Researcher: How can a small helical binder grip a surface that mixes greasy aromatic rings with acidic side chains? The target is a Knr4/Smi1-like domain-containing protein from Chitinophaga.

Target sequence: MRLKYLLFLEPYMDVLGKYEKLEGISEEEIEDLERAFNVTLPDAYKEYLLFFGKESGQLLTAYYTEIKYLPETRSEAIAALNFDDEKPGPKADINENYFLFGQWQGYVFYFFDCTEKHEDPPVYILRDSGEIILYKPSFSSFIKEDGLNPVIEASK

Starting binder: SSLENLQKIKKVAEEFKQFRKSVFKYLEEKGADLSKKFGKDSLAGKGFLELKEAREIMEKKIEEIKKQ

Predicted starting complex, target first:
């Protein structure tokens, strides 16, 4: 199987896997994730899962995007939204069509809006304040800019 | 910078993750009373201040590693 949306990663596979291996999941495992989260996942993200979903090596260092982190990312986002407030009780839930796929240290959470099918969707940020920001125009640009470029710079 | 610096950044990130999990676990165990009252002098407010301070320390460490 060849990369399509993430083809720009092919020259860097040895560097990405130098200290930690690269391992994807099967198409069946992707279908299991779609059922578990009740969403249709974007084609570009499925490509990430097929090659990197189980072990991402140095791709997206410290973003917690490997599949083992997916259940906790949503629960951490809900906890963060409800922690920074002086009012009693839960304050916010997260739209069921938002699929949270990564985070930065419990105060920035990366997600897709999965309301409609898409190939290579925009990436949004949900901040612990509740603010939603359009972060990158596509998942592939997020992978290139946040995931790969720091590794390229570190390898020079 | 080196690929080893990315591993150091990952370790700093993991230390902060473990710290914030400990804070949330402690708050959950006391949570019934905390859900009714918040403020800087409450247990939740003190935990929040500690998380903010730890976050600043973590970000400074990461920036220092990036400059190496």
């Amino acid at each position: 199987m060849r990369l399509k949306y993430l083809l720009f990663l092919e020259p860097y596979m040895d560097v990405l896997g130098k200290y930690e291996k690269l391992e994807g999941i099967s198409e069946e495992e992707i279908e299991d994730l779609e059922r578990a989260f009740n969403v249709t996942l974007p084609d570009a993200y499925k490509e990430y899962l097929l090659f990197f979903g189980k072990e991402s090596g140095q791709l997206l260092t410290a973003y917690y995007t490997e599949i083992k982190y997916l259940p906790e990312t949503r629960s951490e986002a809900i906890a963060a939204l409800n922690f920074d407030d002086e009012k009693p009780g839960p304050k916010a839930d997260i739209n069921e069509n938002y699929f949270l796929f990564g985070q930065w240290q419990g105060y920035v959470f990366y997600f897709f809006d999965c309301t409609e099918k898409h190939e290579d969707p925009p990436v949004y940020i949900l901040r612990d304040s509740g603010e939603i920001i359009l972060y990158k125009p596509s998942f592939s640009s997020f992978i290139k800019e946040d995931g790969l470029n720091p590794v390229i710079e570190a390898s020079k | 910078s080196s690929l080893e610096n990315l591993q150091k950044i990952k370790k700093v990130a993991e230390e902060f993750k473990q710290f914030r999990k400990s804070v949330f676990k402690y708050l959950e165990e006391k949570g019934a009373d905390l859900s009714k009252k918040f403020g800087k002098d409450s247990l939740a407010g003190k935990g929040f201040l500690e998380l903010k301070e730890a976050r600043e320390i973590m970000e400074k460490k990461i920036e220092e590693i990036k400059k190496q």

Modeller: It has to cover the rings while giving polar groups suitable partners. All structures and binding effects here are model predictions, not experimental findings.

Researcher: Edited residues are the binder's, and those they touch are the target's. Lys10, in the first helix, forms a salt bridge with Glu20, while loop residue Ser35 has no steady contact. How do lysine 10 to asparagine and serine 35 to glutamate alter recognition?

Modeller: Predicted recognition worsens sharply, with no reliable binding pose. Removing a positive charge and adding a negative one may suit this acidic surface poorly, but neither edit can be blamed alone.

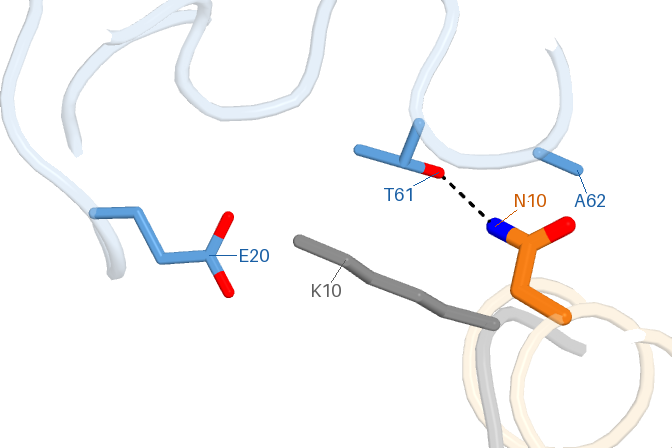
Lysine 10 to asparagine near target Glu20, Thr61 and Ala62, with the old side chain gray, the new one orange and target residues blue. Dashes in these pictures mark polar contacts in a single prediction; the description keeps to bonds found in a majority of the models.

Researcher: Glu14 hydrogen-bonds to Tyr64, and Ile62, in the second helix, rests on Trp104. Would glutamate 14 to aspartate with isoleucine 62 to phenylalanine disrupt binding?

Modeller: No, predicted binding improves, making this the baseline. Asp14 keeps the hydrogen bonds, and Phe62 reaches Gln105 as well as Trp104. Binder Ala13 settles against Tyr64, while Lys10 trades target Glu20 for Ala62. Either edit could supply the gain.

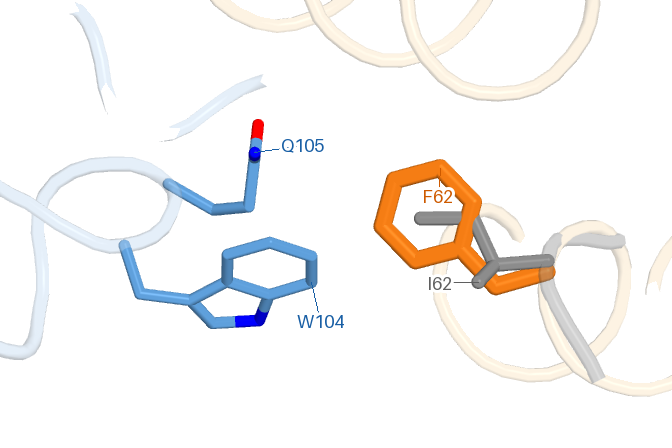
Isoleucine 62 to phenylalanine beside target Trp104 and Gln105.

Researcher: Ala13 lies against Tyr64, with a backbone hydrogen bond. Does alanine 13 to isoleucine make the binder stickier?

Modeller: No, it is predicted to be far less sticky, and its placement becomes uncertain. A branched side chain probably cannot fit where the helix approaches so closely.

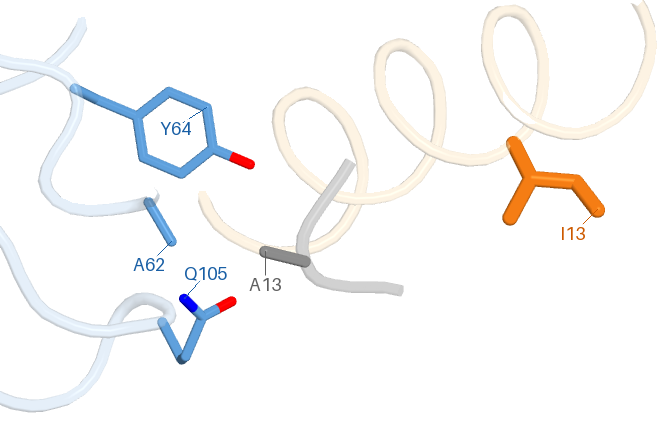
Alanine 13 to isoleucine, laid onto the earlier pose, near target Ala62, Tyr64 and Gln105.

Researcher: Phe16, in the first helix, leans on Gln105. Is the phenylalanine 16 to leucine mutant a weaker or stronger partner?

Modeller: Much weaker, the predictions suggest, with no convincing pose. Leucine may fit the glutamine less well than a flat ring does, though that contact alone hardly explains the drop.

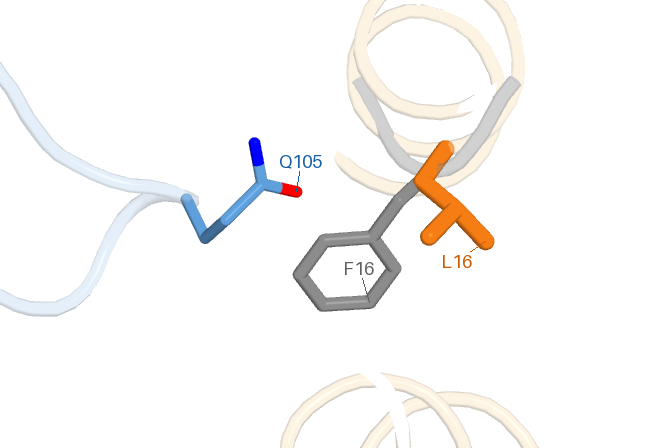
Phenylalanine 16 to leucine beside target Gln105.

Researcher: Neighbouring Lys17 touches Tyr64 and Tyr69 and pairs with Glu72. Can I order lysine 17 to arginine without losing binding?

Modeller: Yes, binding is predicted to improve, and this becomes the baseline. Arg17 keeps those contacts and adds a salt bridge to Glu76, which binder Arg20 relinquishes. Its broad guanidinium group probably helps span both acids.

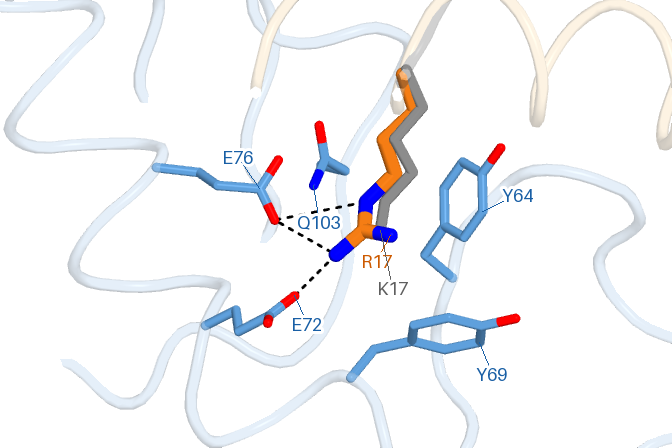
Lysine 17 to arginine among target Tyr64, Tyr69, Glu72 and Glu76.

Researcher: Leu3 nestles among Val15, Tyr19 and Ala154, Arg20 hydrogen-bonds to Gln105, and Phe48 touches Phe83 and Asp85. Which way does affinity shift with leucine 3 to tyrosine, arginine 20 to asparagine and phenylalanine 48 to valine?

Modeller: Steeply downward in the predictions, leaving no dependable pose. Shortening residues 20 and 48 could remove polar and greasy contacts together, but the three edits are not separated.

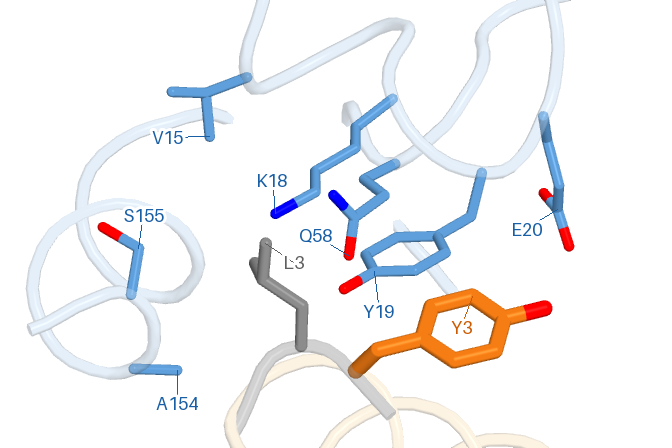
Leucine 3 to tyrosine near target Val15, Tyr19, Gln58 and Ala154.

Researcher: Ser1, at the binder's tip, grazes Ala154. How does serine 1 to methionine alter recognition?

Modeller: Predicted recognition improves, giving a new baseline. Met1 only brushes Glu153 and Ala154, which explains little. The pose shifts, however, and binder Arg20 regains target Glu76 and Gln103, so the benefit may be indirect.

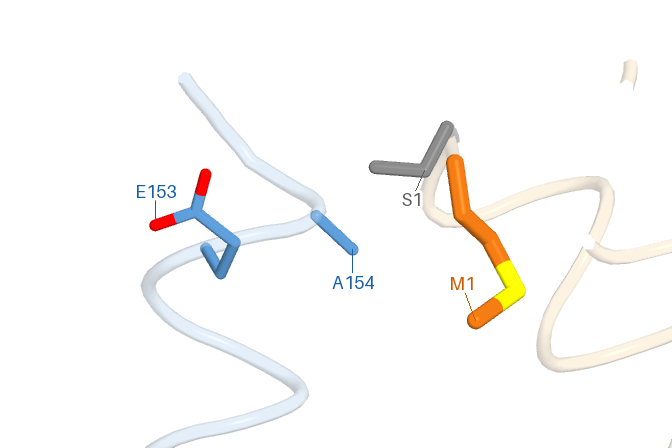
Serine 1 to methionine near target Glu153 and Ala154.

Researcher: Phe24, in the first helix, covers Glu76 and Ala79. Would phenylalanine 24 to leucine disrupt binding?

Modeller: No, modelled binding looks undisturbed, and the baseline stays. Leu24 loses Ala79 but keeps Glu76, so the ring seems dispensable.

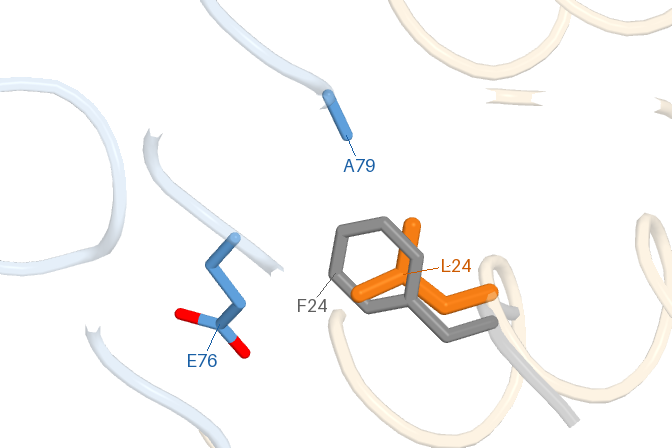
Phenylalanine 24 to leucine beside target Glu76 and Ala79.

Researcher: Leu3 now touches Val15, Ala154 and Ser155, Phe16 touches Gln105, and Phe62 touches Trp104. Do leucine 3 to histidine, phenylalanine 16 to asparagine and phenylalanine 62 to isoleucine make the binder stickier?

Modeller: Yes, stickier by prediction, and all three enter the baseline. His3 meets Tyr19 and hydrogen-bonds to Gln58, while the restored Ile62 still touches Trp104. Asn16 hydrogen-bonds to Gln105, which leucine's side chain could not do. These polar matches plausibly help, though no edit earns sole credit.

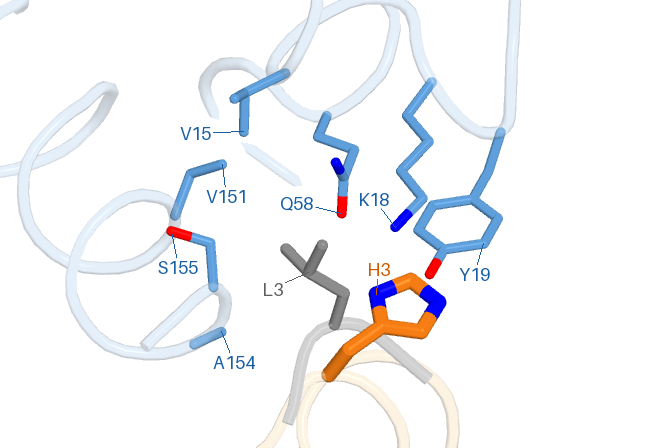
Leucine 3 to histidine near target Tyr19, Gln58 and Ala154.

Researcher: Glu59, in the second helix, hydrogen-bonds to Trp104 and Tyr107. Is the glutamate 59 to tyrosine mutant a weaker or stronger partner?

Modeller: Far weaker, as modelled. Tyr59 keeps the bond to Trp104 but loses Tyr107. A carboxylate seems better suited to accepting hydrogen bonds from both residues.

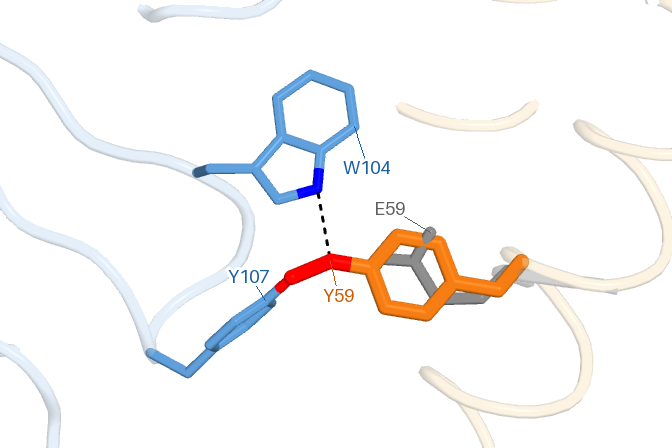
Glutamate 59 to tyrosine beside target Trp104 and Tyr107.

Researcher: Arg17 pairs with Glu72, Phe48 covers Ala79, Ala80 and Phe83, and Glu59 links Trp104 and Tyr107. Can I safely order arginine 17 to leucine, phenylalanine 48 to asparagine and glutamate 59 to methionine?

Modeller: No, computed binding drops heavily. Leu17 retains only Tyr64, Asn48 retains only Phe83, and Met59 touches Tyr107 without hydrogen bonds. Any of these losses could contribute.

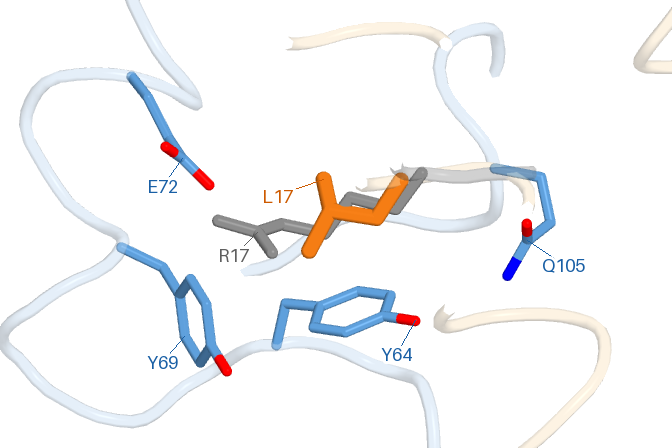
Arginine 17 to leucine near target Tyr64, Tyr69 and Glu72.

Researcher: His3 contacts Tyr19 and Gln58. Which way does histidine 3 to arginine shift affinity?

Modeller: Neither way; predicted affinity is about level, so His3 stays. Arg3 keeps Tyr19 without bonding to Gln58, suggesting that bond is optional.

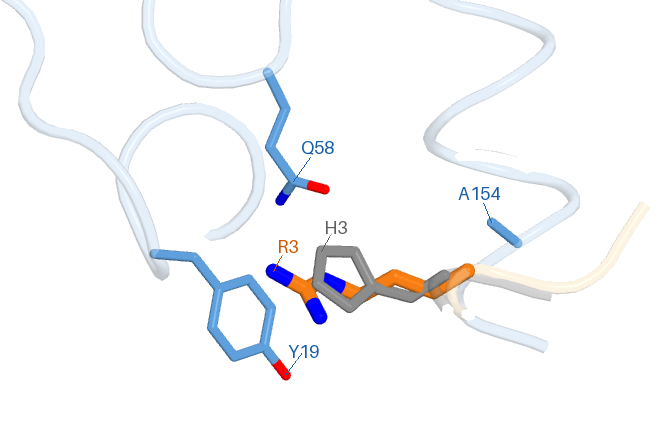
Histidine 3 to arginine near target Tyr19, Gln58 and Ala154.

Researcher: Lys40, in the connecting loop, lies against Asp85. How does lysine 40 to glutamate alter recognition?

Modeller: Predicted recognition worsens greatly. Glu40 finds no lasting contact and the pose shifts, probably because the target's acidic loop repels it.

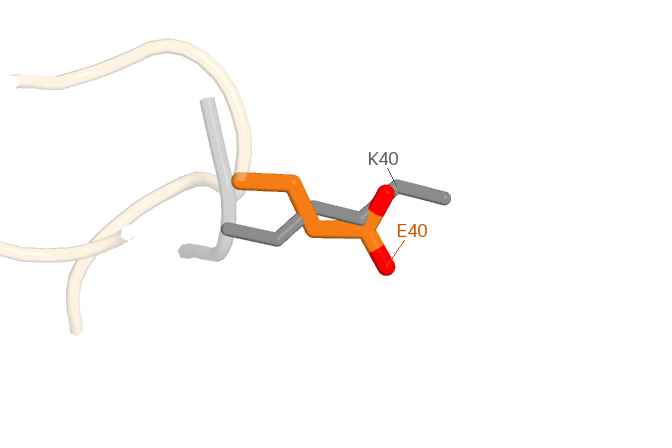
Lysine 40 to glutamate, with the old binder laid onto the new pose and no target residue close enough to draw.

Researcher: Ser35 has a backbone hydrogen bond with Asn82, Met58 touches Trp104 and Gln105, and Glu59 bonds to Trp104 and Tyr107. Would serine 35 to histidine, methionine 58 to leucine and glutamate 59 to phenylalanine disrupt binding?

Modeller: Yes, predicted binding is severely disrupted. In a shifted pose, His35 reaches Asp85, Leu58 loses steady contact, and Phe59 touches both rings without hydrogen bonds. This fits a need for glutamate at 59, although the other edits may share the blame.

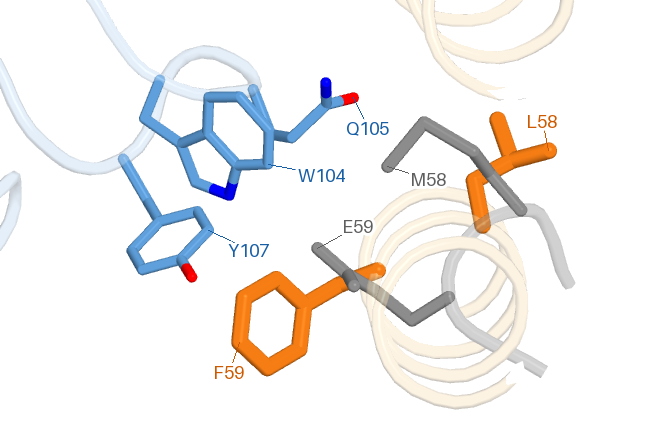
Glutamate 59 to phenylalanine and methionine 58 to leucine near target Trp104, Gln105 and Tyr107.

Researcher: Leu6, early in the first helix, sits on Ala154. Does leucine 6 to tyrosine make the binder stickier?

Modeller: No, much less sticky in the predictions. Tyr6 reaches Tyr19, Gln58 and the Gly57 backbone, but binder His3, Asp14 and Arg20 each lose a hydrogen bond. The larger ring may lever the helix out of place.

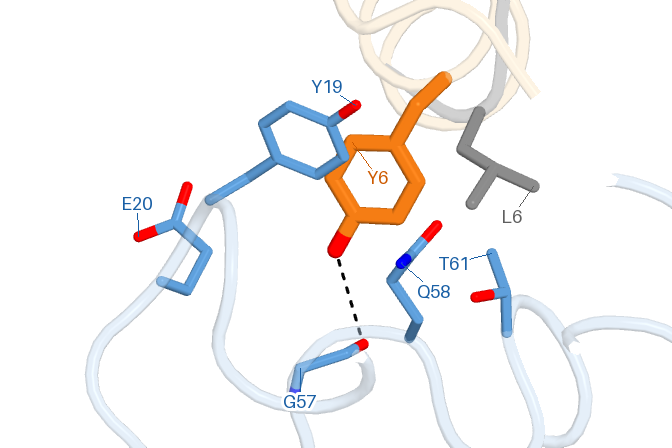
Leucine 6 to tyrosine, with the old binder laid onto the new pose, near target Tyr19, Gly57 and Gln58.

Researcher: His3 still rests on Tyr19 and bonds to Gln58. Is the histidine 3 to phenylalanine mutant a weaker or stronger partner?

Modeller: Neither, by prediction, so the baseline stands. Phe3 touches Tyr19, Gln58 and Ala154, perhaps replacing the hydrogen bond with extra packing.

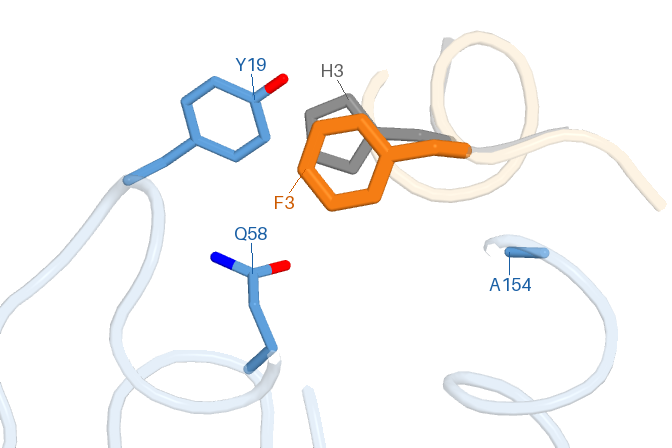
Histidine 3 to phenylalanine near target Tyr19, Gln58 and Ala154.

Researcher: Arg55, in the second helix, lies on Tyr107 and forms a salt bridge with Asp128. Can I order arginine 55 to leucine without losing binding?

Modeller: No, a large loss is expected, and no credible pose emerges. Leucine presumably lacks both the reach and the charge to engage Asp128.

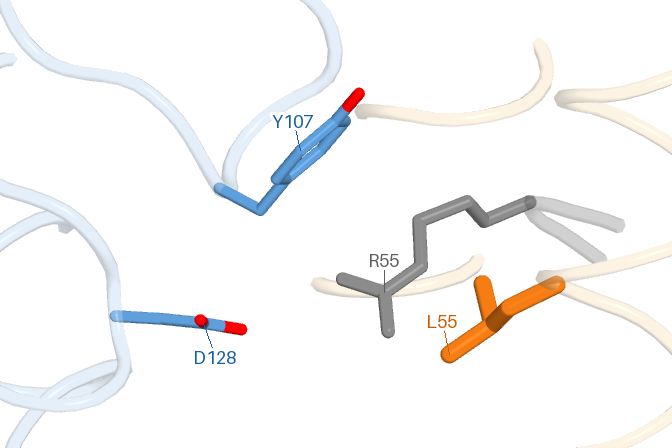
Arginine 55 to leucine near target Tyr107 and Asp128.

Researcher: Which design comes out best?

Modeller: The one carrying Met1, His3, Asp14, Asn16 and Arg17. It is predicted to bind far better than the start, with a confidently modelled interface.

Final binder: MSHENLQKIKKVADENRQFRKSVFKYLEEKGADLSKKFGKDSLAGKGFLELKEAREIMEKKIEEIKKQ

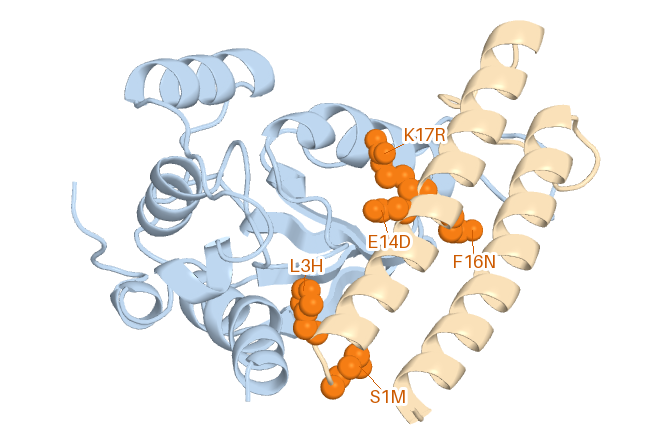
The final complex, with the target pale blue, the binder pale orange and side chains that differ from the start as orange spheres.

Researcher: What does this target want from a binder?

Modeller: The predictions favor positive side chains facing its acids: binder Arg17 at Glu72, Arg20 at Glu76, Lys40 at Asp85 and Arg55 at Asp128. They also favor hydrogen-bonding partners, with Glu59 at target Trp104 and Tyr107, Asp14 at Tyr64 and Asn16 at Gln105. Binder Phe48, Met58 and Ile62 supply greasy packing around target Phe83 and Trp104. Support for positions 14, 20, 48, 58 and 62, and for Asn16, comes only from contacts and combined edits.

Binder position 3 accepts histidine, arginine or phenylalanine, and 24 accepts leucine. The predictions argue against extra bulk at 6 or 13, leucine at 16 or 55, an acid at 40, and trading away the carboxylate at 59.